Changing a minibinder against SarZ, variant by variant

The starting design is an 83-residue minibinder aimed at SarZ, an HTH-type transcriptional regulator from Bacteroidota.

Target sequence, possibly one domain of the protein: MIAEQLKLSNQFCFPIYATSRLIIKLYKPYLDDLKLTYTQYLVMLVLWEKDTVSVNTISQKLFLESNTLTPLLKRMETNGLLKRNRSKKDERIVLVQLTKKGHELMIPASSIPKKIMEHLENENISKETLLNVKKILCKWLD

Starting design: SDKFIEEAKKTLEEIKDFIEELEKGDDELSKSVLKNLRIIYSLYKDDLEEYEKTGDGVIANNMRILKFFFESFYNEWKAAMNQ

The predicted pose of the binder on its target:
């Protein structure tokens, strides 16, 4: 007999993981229209906020290892969304910059966050509650 | 890789088989694990389809995490059923 506190069903990890995956799944119909995967969308969010950043900066902001990120960036470059170039100041640094196509994609993407929030809200779960959950999770990442 | 995809298809069938076994149970543990396994199955199936199209290493990592949870729930359930 396993102690109650060690049972997987009593842990926070699976509910947090599963709900994160289900929320990400809500993006799919909107991102399919943009021909983006969710992870590519996250890269676009970083670059729309500040264009021309290093691969390491993207890696840190997204909690992705560089060896995972590099093939994804290469695919985005092939699709014409961004370019990767070595820095003139330090050739060991790879800089990532949006193309015109990448910049313009922000316009059709701009409605997605509101649409996702509308999916998450219901009579039992308010926007205020969702924002408080986000605050808690963000404190855990500090 | 082709080998990862073949192993993933086997895992998907194993998850499906476990779900079918859980559906035969009336006990509360089987019902709780079943709910979780249906979520795992749906996410794993979608990830496999997307991985076949993209080869995205992030998706492969997510699939490994789902497999870990599947195996953990199976082991918990199996231990309880052997009581």
């Amino acid at each position: 007999m396993i102690a109650e506190q060690l049972k997987l069903s009593n842990q926070f990890c699976f509910p947090i993981y599963a709900t994160s995956r289900l929320i990400i799944k809500l993006y799919k119909p909107y991102l399919d229209d943009l021909k983006l995967t969710y992870t590519q969308y996250l890269v676009m969010l970083v670059l729309w906020e500040k264009d021309t950043v290093s691969v390491n900066t993207i890696s840190q902001k997204l909690f992705l290892e560089s060896n995972t990120l590099t093939p994804l960036l290469k695919r985005m470059e092939t699709n014409g969304l961004l370019k990767r170039n070595r820095s003139k100041k330090d050739e060991r640094i790879v800089l990532v910059q949006l193309t015109k196509k990448g910049h313009e994609l922000m316009i059709p993407a701009s409605s997605i966050p509101k649409k996702i929030m509308e999916h998450l809200e219901n009579e039992n779960i308010s926007k205020e509650t969702l924002l408080n959950v986000k605050k808690i999770l963000c404190k855990w990442l500090d | 890789s082709d080998k990862f995809i073949e192993e993933a298809k086997k895992t998907l069938e194993e998850i499906k088989d476990f779900i079918e076994e859980l559906e035969k149970g009336d006990d509360e543990l089987s019902k709780s694990v079943l709910k979780n396994l249906r979520i795992i199955y749906s996410l794993y199936k979608d990830d496999l389809e997307e991985y076949e199209k993209t080869g995205d290493g992030v998706i492969a990592n997510n699939m490994r995490i789902l497999k870990f949870f599947f195996e953990s729930f199976y082991n918990e359930w199996k231990a309880a059923m052997n009581q």

The binder rests its second and third helices on a mostly helical part of the target. From helix 3, binder I65, L66 and F69 gather around target Y17, while F69 and F73 cover target F14. From helix 2, binder N36 and I40 also meet target F14, and binder D46 and D47 form salt bridges with target K25 and R21. All structures and outcomes here come from computation, and none is measured in the laboratory.

Each variant is built on the current lead, initially the starting design, and compared with it. Changes always refer to binder residues.

1. L66M+F73H alters two hydrophobic residues of helix 3: L66 lies against target Y17, and F73 against target L8 and F14. Computed binding drops sharply, and the model finds no reliable placement for the binder. Histidine may be too polar for its patch, or methionine a poor substitute for branched leucine, but the pair cannot be separated.

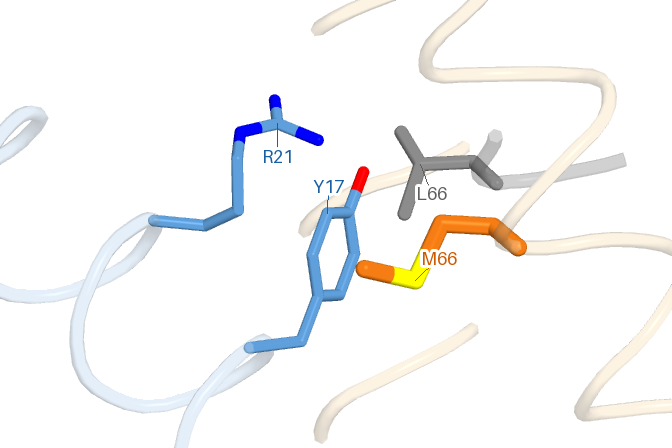
L66M beside target Y17 and R21, with the old side chain gray, the new one orange and target residues blue. Only one of the repeated predictions is pictured each time, with dashes for its possible hydrogen bonds; the description keeps to bonds found in a majority of the models.

2. D47W+F69N replaces the aspartate that pairs with target R21 and the ring that touches target C13, F14 and Y17. The variant ranks far lower, with no dependable binding arrangement. Giving up both a salt bridge and a large nonpolar surface is a plausible cause, though either loss could dominate.

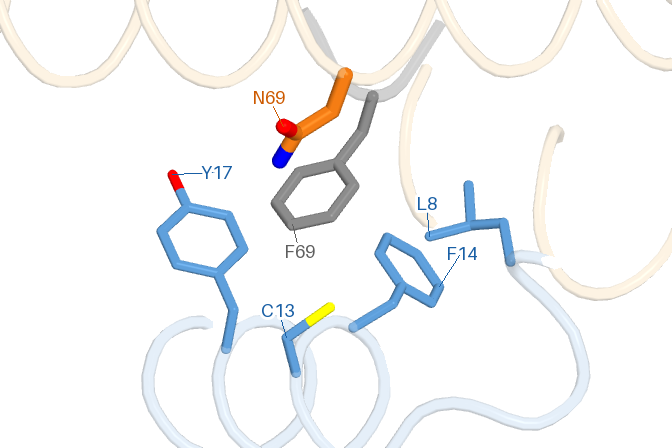
F69N, overlaid on the earlier design's pose, with target L8, C13, F14 and Y17.

3. L43N+L66W exchanges two leucines, one in helix 2 against target R21 and the other against target Y17. By the model, this variant is much less likely to bind, and its position is uncertain. Asparagine offers less nonpolar surface to the arginine's long stem, while tryptophan may be too bulky.

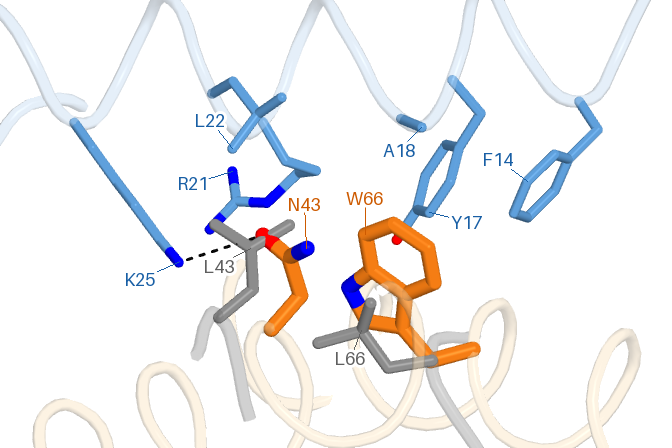
L66W and L43N among target F14, Y17, A18, R21, L22 and K25.

4. L43M+F73E revisits the leucine on target R21 and the phenylalanine on target L8 and F14. Again computed binding falls steeply and no convincing complex emerges. A carboxylate is costly to bury among hydrophobic residues, which makes F73E the chemical suspect, although L43M may contribute.

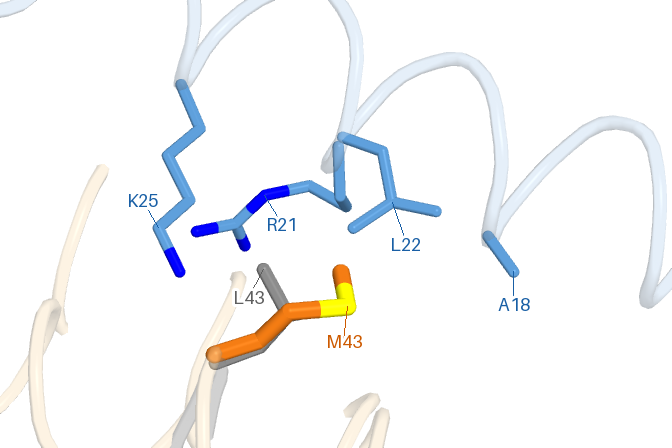
L43M near target A18, R21, L22 and K25.

5. N36D+G57A changes an asparagine resting on target F14 and a glycine that only grazes target T68. It ranks lower, and the model cannot place it with confidence. A negative charge beside the phenyl ring may be unwelcome, but neither change is tested alone.

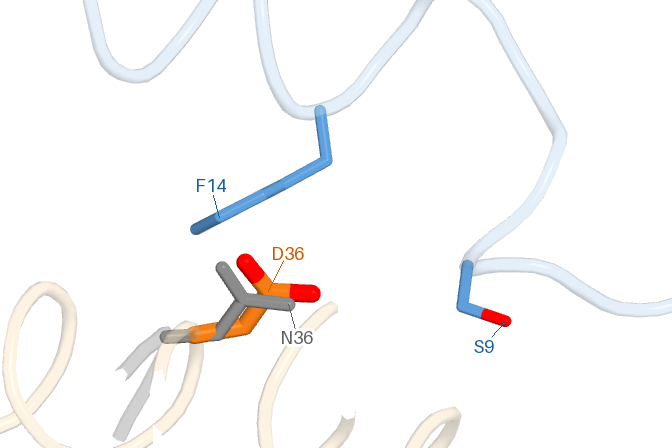
N36D next to target S9 and F14.

6. L66F changes only the leucine against target Y17. Computed binding goes far down, leaving no trustworthy pose. This time the loss belongs to one position. Since phenylalanine is also hydrophobic, the likely problem is shape: a rigid ring may not fit the space that leucine fills.

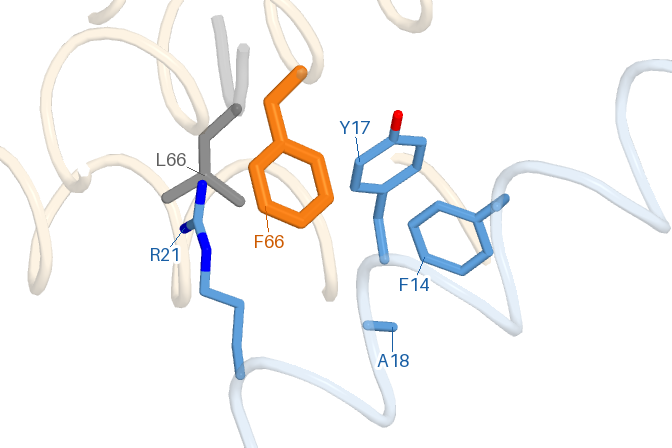
L66F with target F14, Y17, A18 and R21.

7. E76D shortens a helix 3 glutamate that lightly brushes target K7, L8 and S9. The ranking is essentially unchanged. Aspartate makes a hydrogen bond to target N10, perhaps gaining little because water serves a peripheral polar group about as well. The starting design remains the current lead.

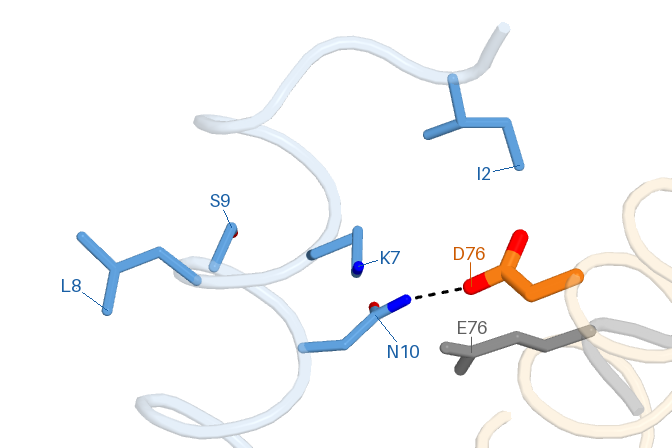
E76D near target I2, K7, L8, S9 and N10.

8. D56E+F69W enlarges a loop aspartate that scarcely reaches target T37, L72 and R75, along with the ring on target C13, F14 and Y17. Computed binding goes up, and this becomes the current lead. Binder E56 now packs against and hydrogen bonds to target T37, while W69 keeps the old ring's partners and adds target L8. Elsewhere, binder L43 gains target L22, though binder K53 comes near the like charge of target K28. Both new side chains seem to benefit from greater reach while keeping their chemical character, but their shares are unknown.

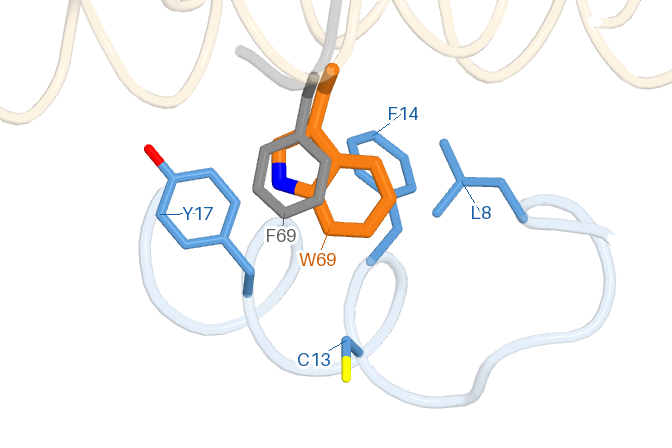
F69W against target L8, C13, F14 and Y17.

9. E56Q+E76H removes two negative charges. In the current lead, binder E56 holds target T37 and binder E76 hydrogen bonds to target S9, including its backbone. The model judges the variant less likely to bind. Q56 finds no lasting partner, H76 leans on target K7, and the binder shifts. Binder W69 picks up target N10, but binder I39, S42 and E50 lose target L22, K25 and K28, respectively. The two glutamates may help position the whole binder.

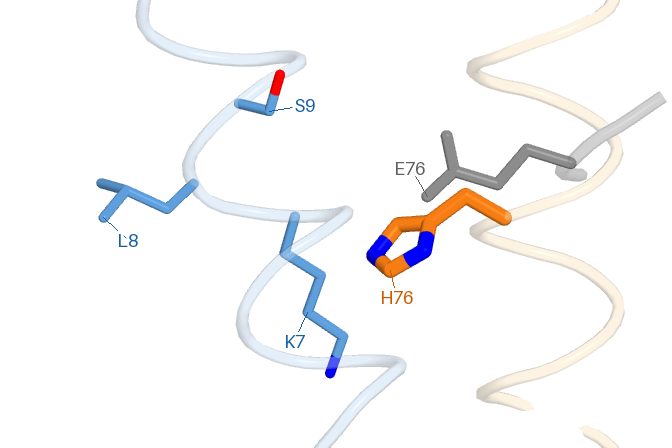
E76H beside target K7, L8 and S9.

10. L66F returns, replacing the leucine on target Y17 in a binder that now carries E56 and W69. It ranks far below the current lead and cannot be placed reliably. The same result in two backgrounds strengthens the inference that a ring fits badly here.

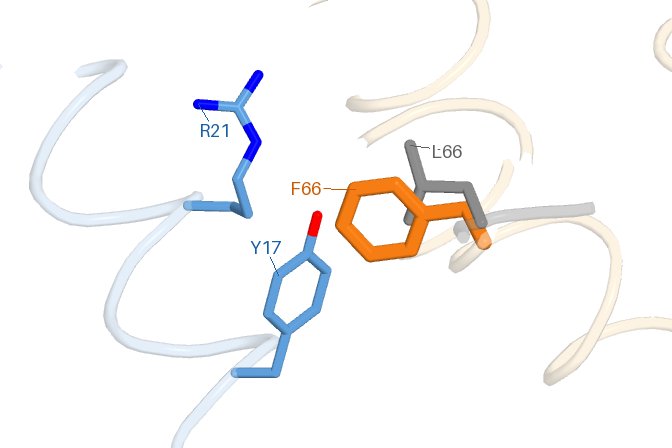
L66F alongside target Y17 and R21.

11. L66V puts a smaller branched residue in place of that leucine on target Y17. Computed binding holds roughly level, so the change is not carried forward. Valine still touches the tyrosine, although binder L43 loses target L22 and binder E56 loses target T37. The position appears to tolerate a smaller aliphatic group much better than an aromatic one.

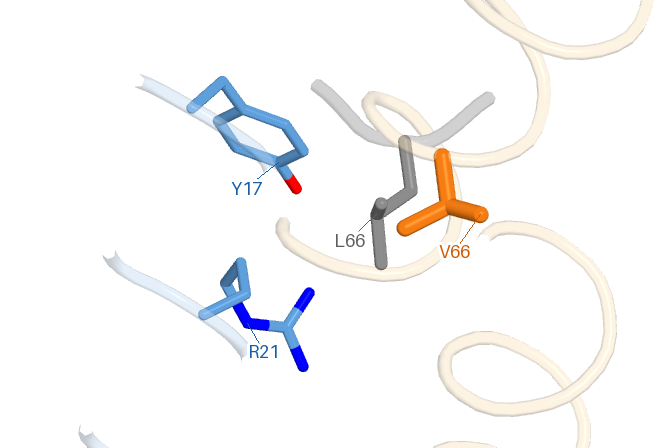
L66V facing target Y17 and R21.

12. N62W replaces a helix 3 asparagine that touches target R21 and has a backbone hydrogen bond with target Y17. The variant ranks higher and takes over as the current lead. Tryptophan gives up the hydrogen bond but spreads across target R21, I24 and Y38. Binder V58 also gains target L64, while binder W69 loses target L8. The broad indole probably covers nonpolar surface that asparagine could not reach, suggesting room for bulk here that position 66, one turn away, lacks.

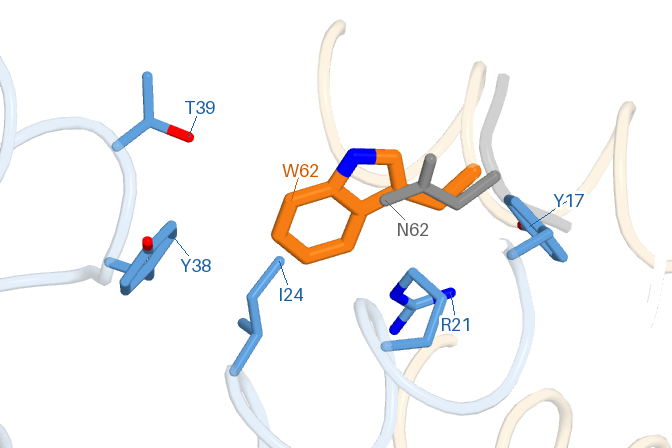
N62W amid target Y17, R21, I24, Y38 and T39.

13. G57L+I65E alters the glycine just within reach of target T68 and an isoleucine lying on target Y17. By the model, the result is more likely to bind, and both changes enter the current lead. Binder L57 packs against target T68, and binder E65 keeps the contact with target Y17 while adding a hydrogen bond. Leucine plausibly fills empty space, and glutamate can offer a tyrosine both a nonpolar stem and a polar tip. Either or both could account for the gain.

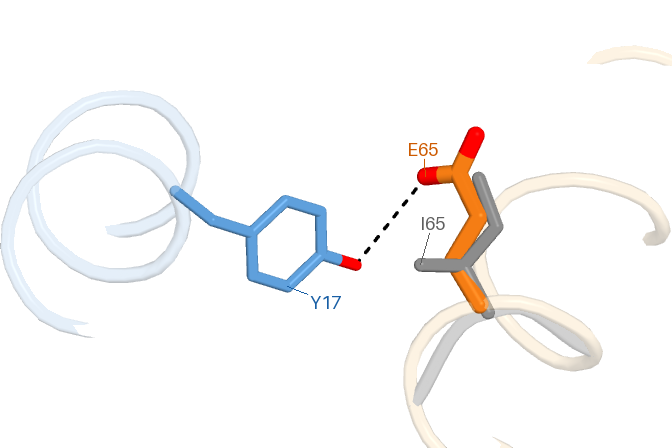
I65E next to target Y17.

14. I39E+L66Q puts polar residues in place of a helix 2 isoleucine on target L22 and the leucine on target Y17. Computed binding goes down by a wide margin. Both new residues still touch the same partners, so lost contacts do not explain it. The cost may lie in shielding polar groups from water without giving them hydrogen bonds across the interface.

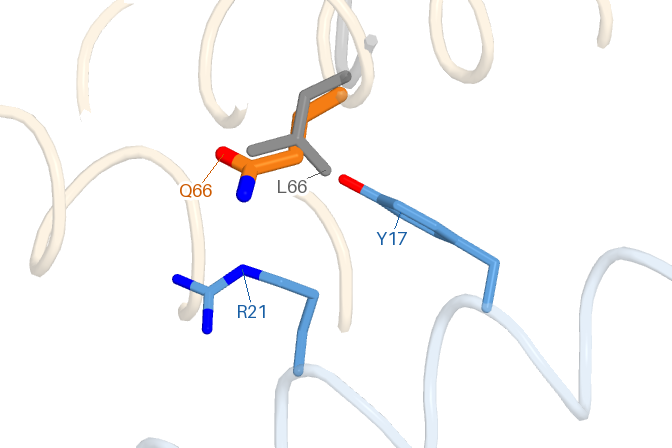
L66Q with target Y17 and R21.

15. D47E+E50A changes two acids of helix 2, which form salt bridges with target R21 and K28, respectively. This variant ranks much lower. Binder E47 keeps its bridge, but A50 makes no stable contact, and binder W62 loses target I24 and Y38. The missing charge pair may be responsible, or the longer acid may disturb target R21 and the tryptophan resting on it.

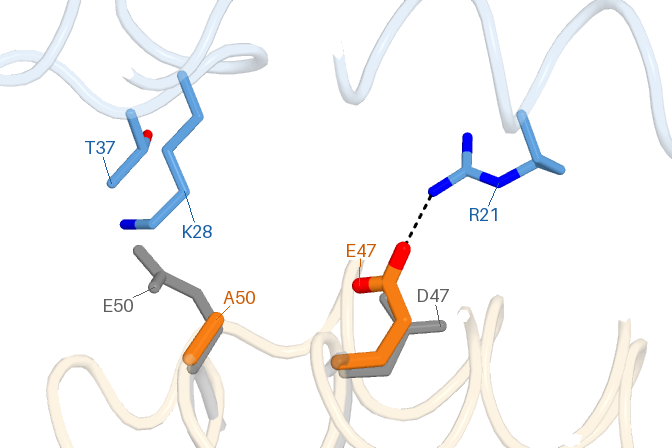
D47E and E50A with target R21, K28 and T37.

16. I39V+L57M makes two conservative swaps, at the residues touching target L22 and T68. Computed binding stays about where it is, and the current lead stands. Both contacts survive, suggesting that these sites accept modest differences in nonpolar shape.

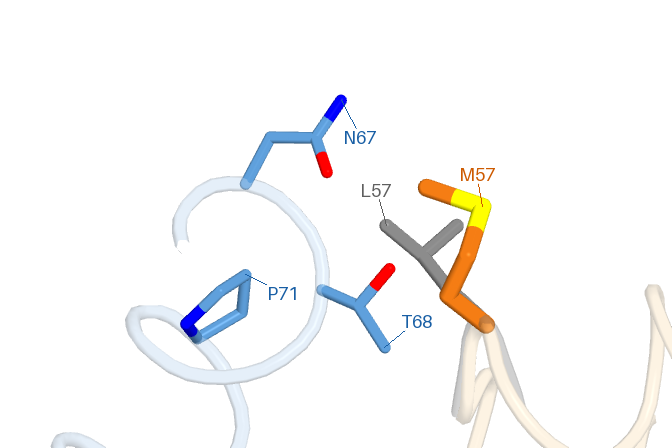
L57M near target N67, T68 and P71.

The best design overall is variant 13, which carries D56E+G57L+N62W+I65E+F69W. It ranks far above the starting design, and its interface is predicted with confidence.

Final design: SDKFIEEAKKTLEEIKDFIEELEKGDDELSKSVLKNLRIIYSLYKDDLEEYEKTGELVIANWMRELKFWFESFYNEWKAAMNQ

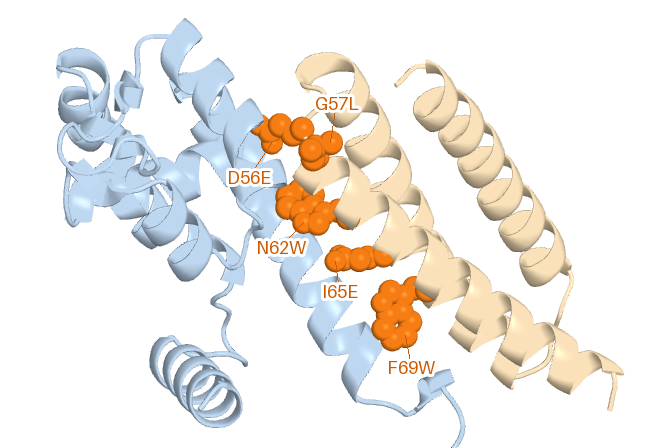
The whole final complex, with the target pale blue, the binder pale orange and side chains that differ from the start as orange spheres.

Against this target, the predictions favor a hydrophobic center built around target L8, C13, F14 and Y17. In the final model, binder W69 touches all four, supported by F73 and a compact aliphatic residue, leucine or valine, at 66. A tryptophan at binder position 62 covers target R21, I24 and Y38, the one gain traced to a single change. Nonpolar residues at binder positions 39 and 43 suit target L22, and one at 57 suits target T68.

Around that center, the favored design sets binder D47, D46 and E50 opposite target R21, K25 and K28, with binder E56 and E65 hydrogen bonding to target T37 and Y17. The clearest thing to avoid is an aromatic ring at binder position 66. On the weaker evidence of paired changes, the predictions also disfavor more polar residues at binder positions 39, 43, 66, 69 and 73, and the loss of the acids at 47, 50, 56 and 76.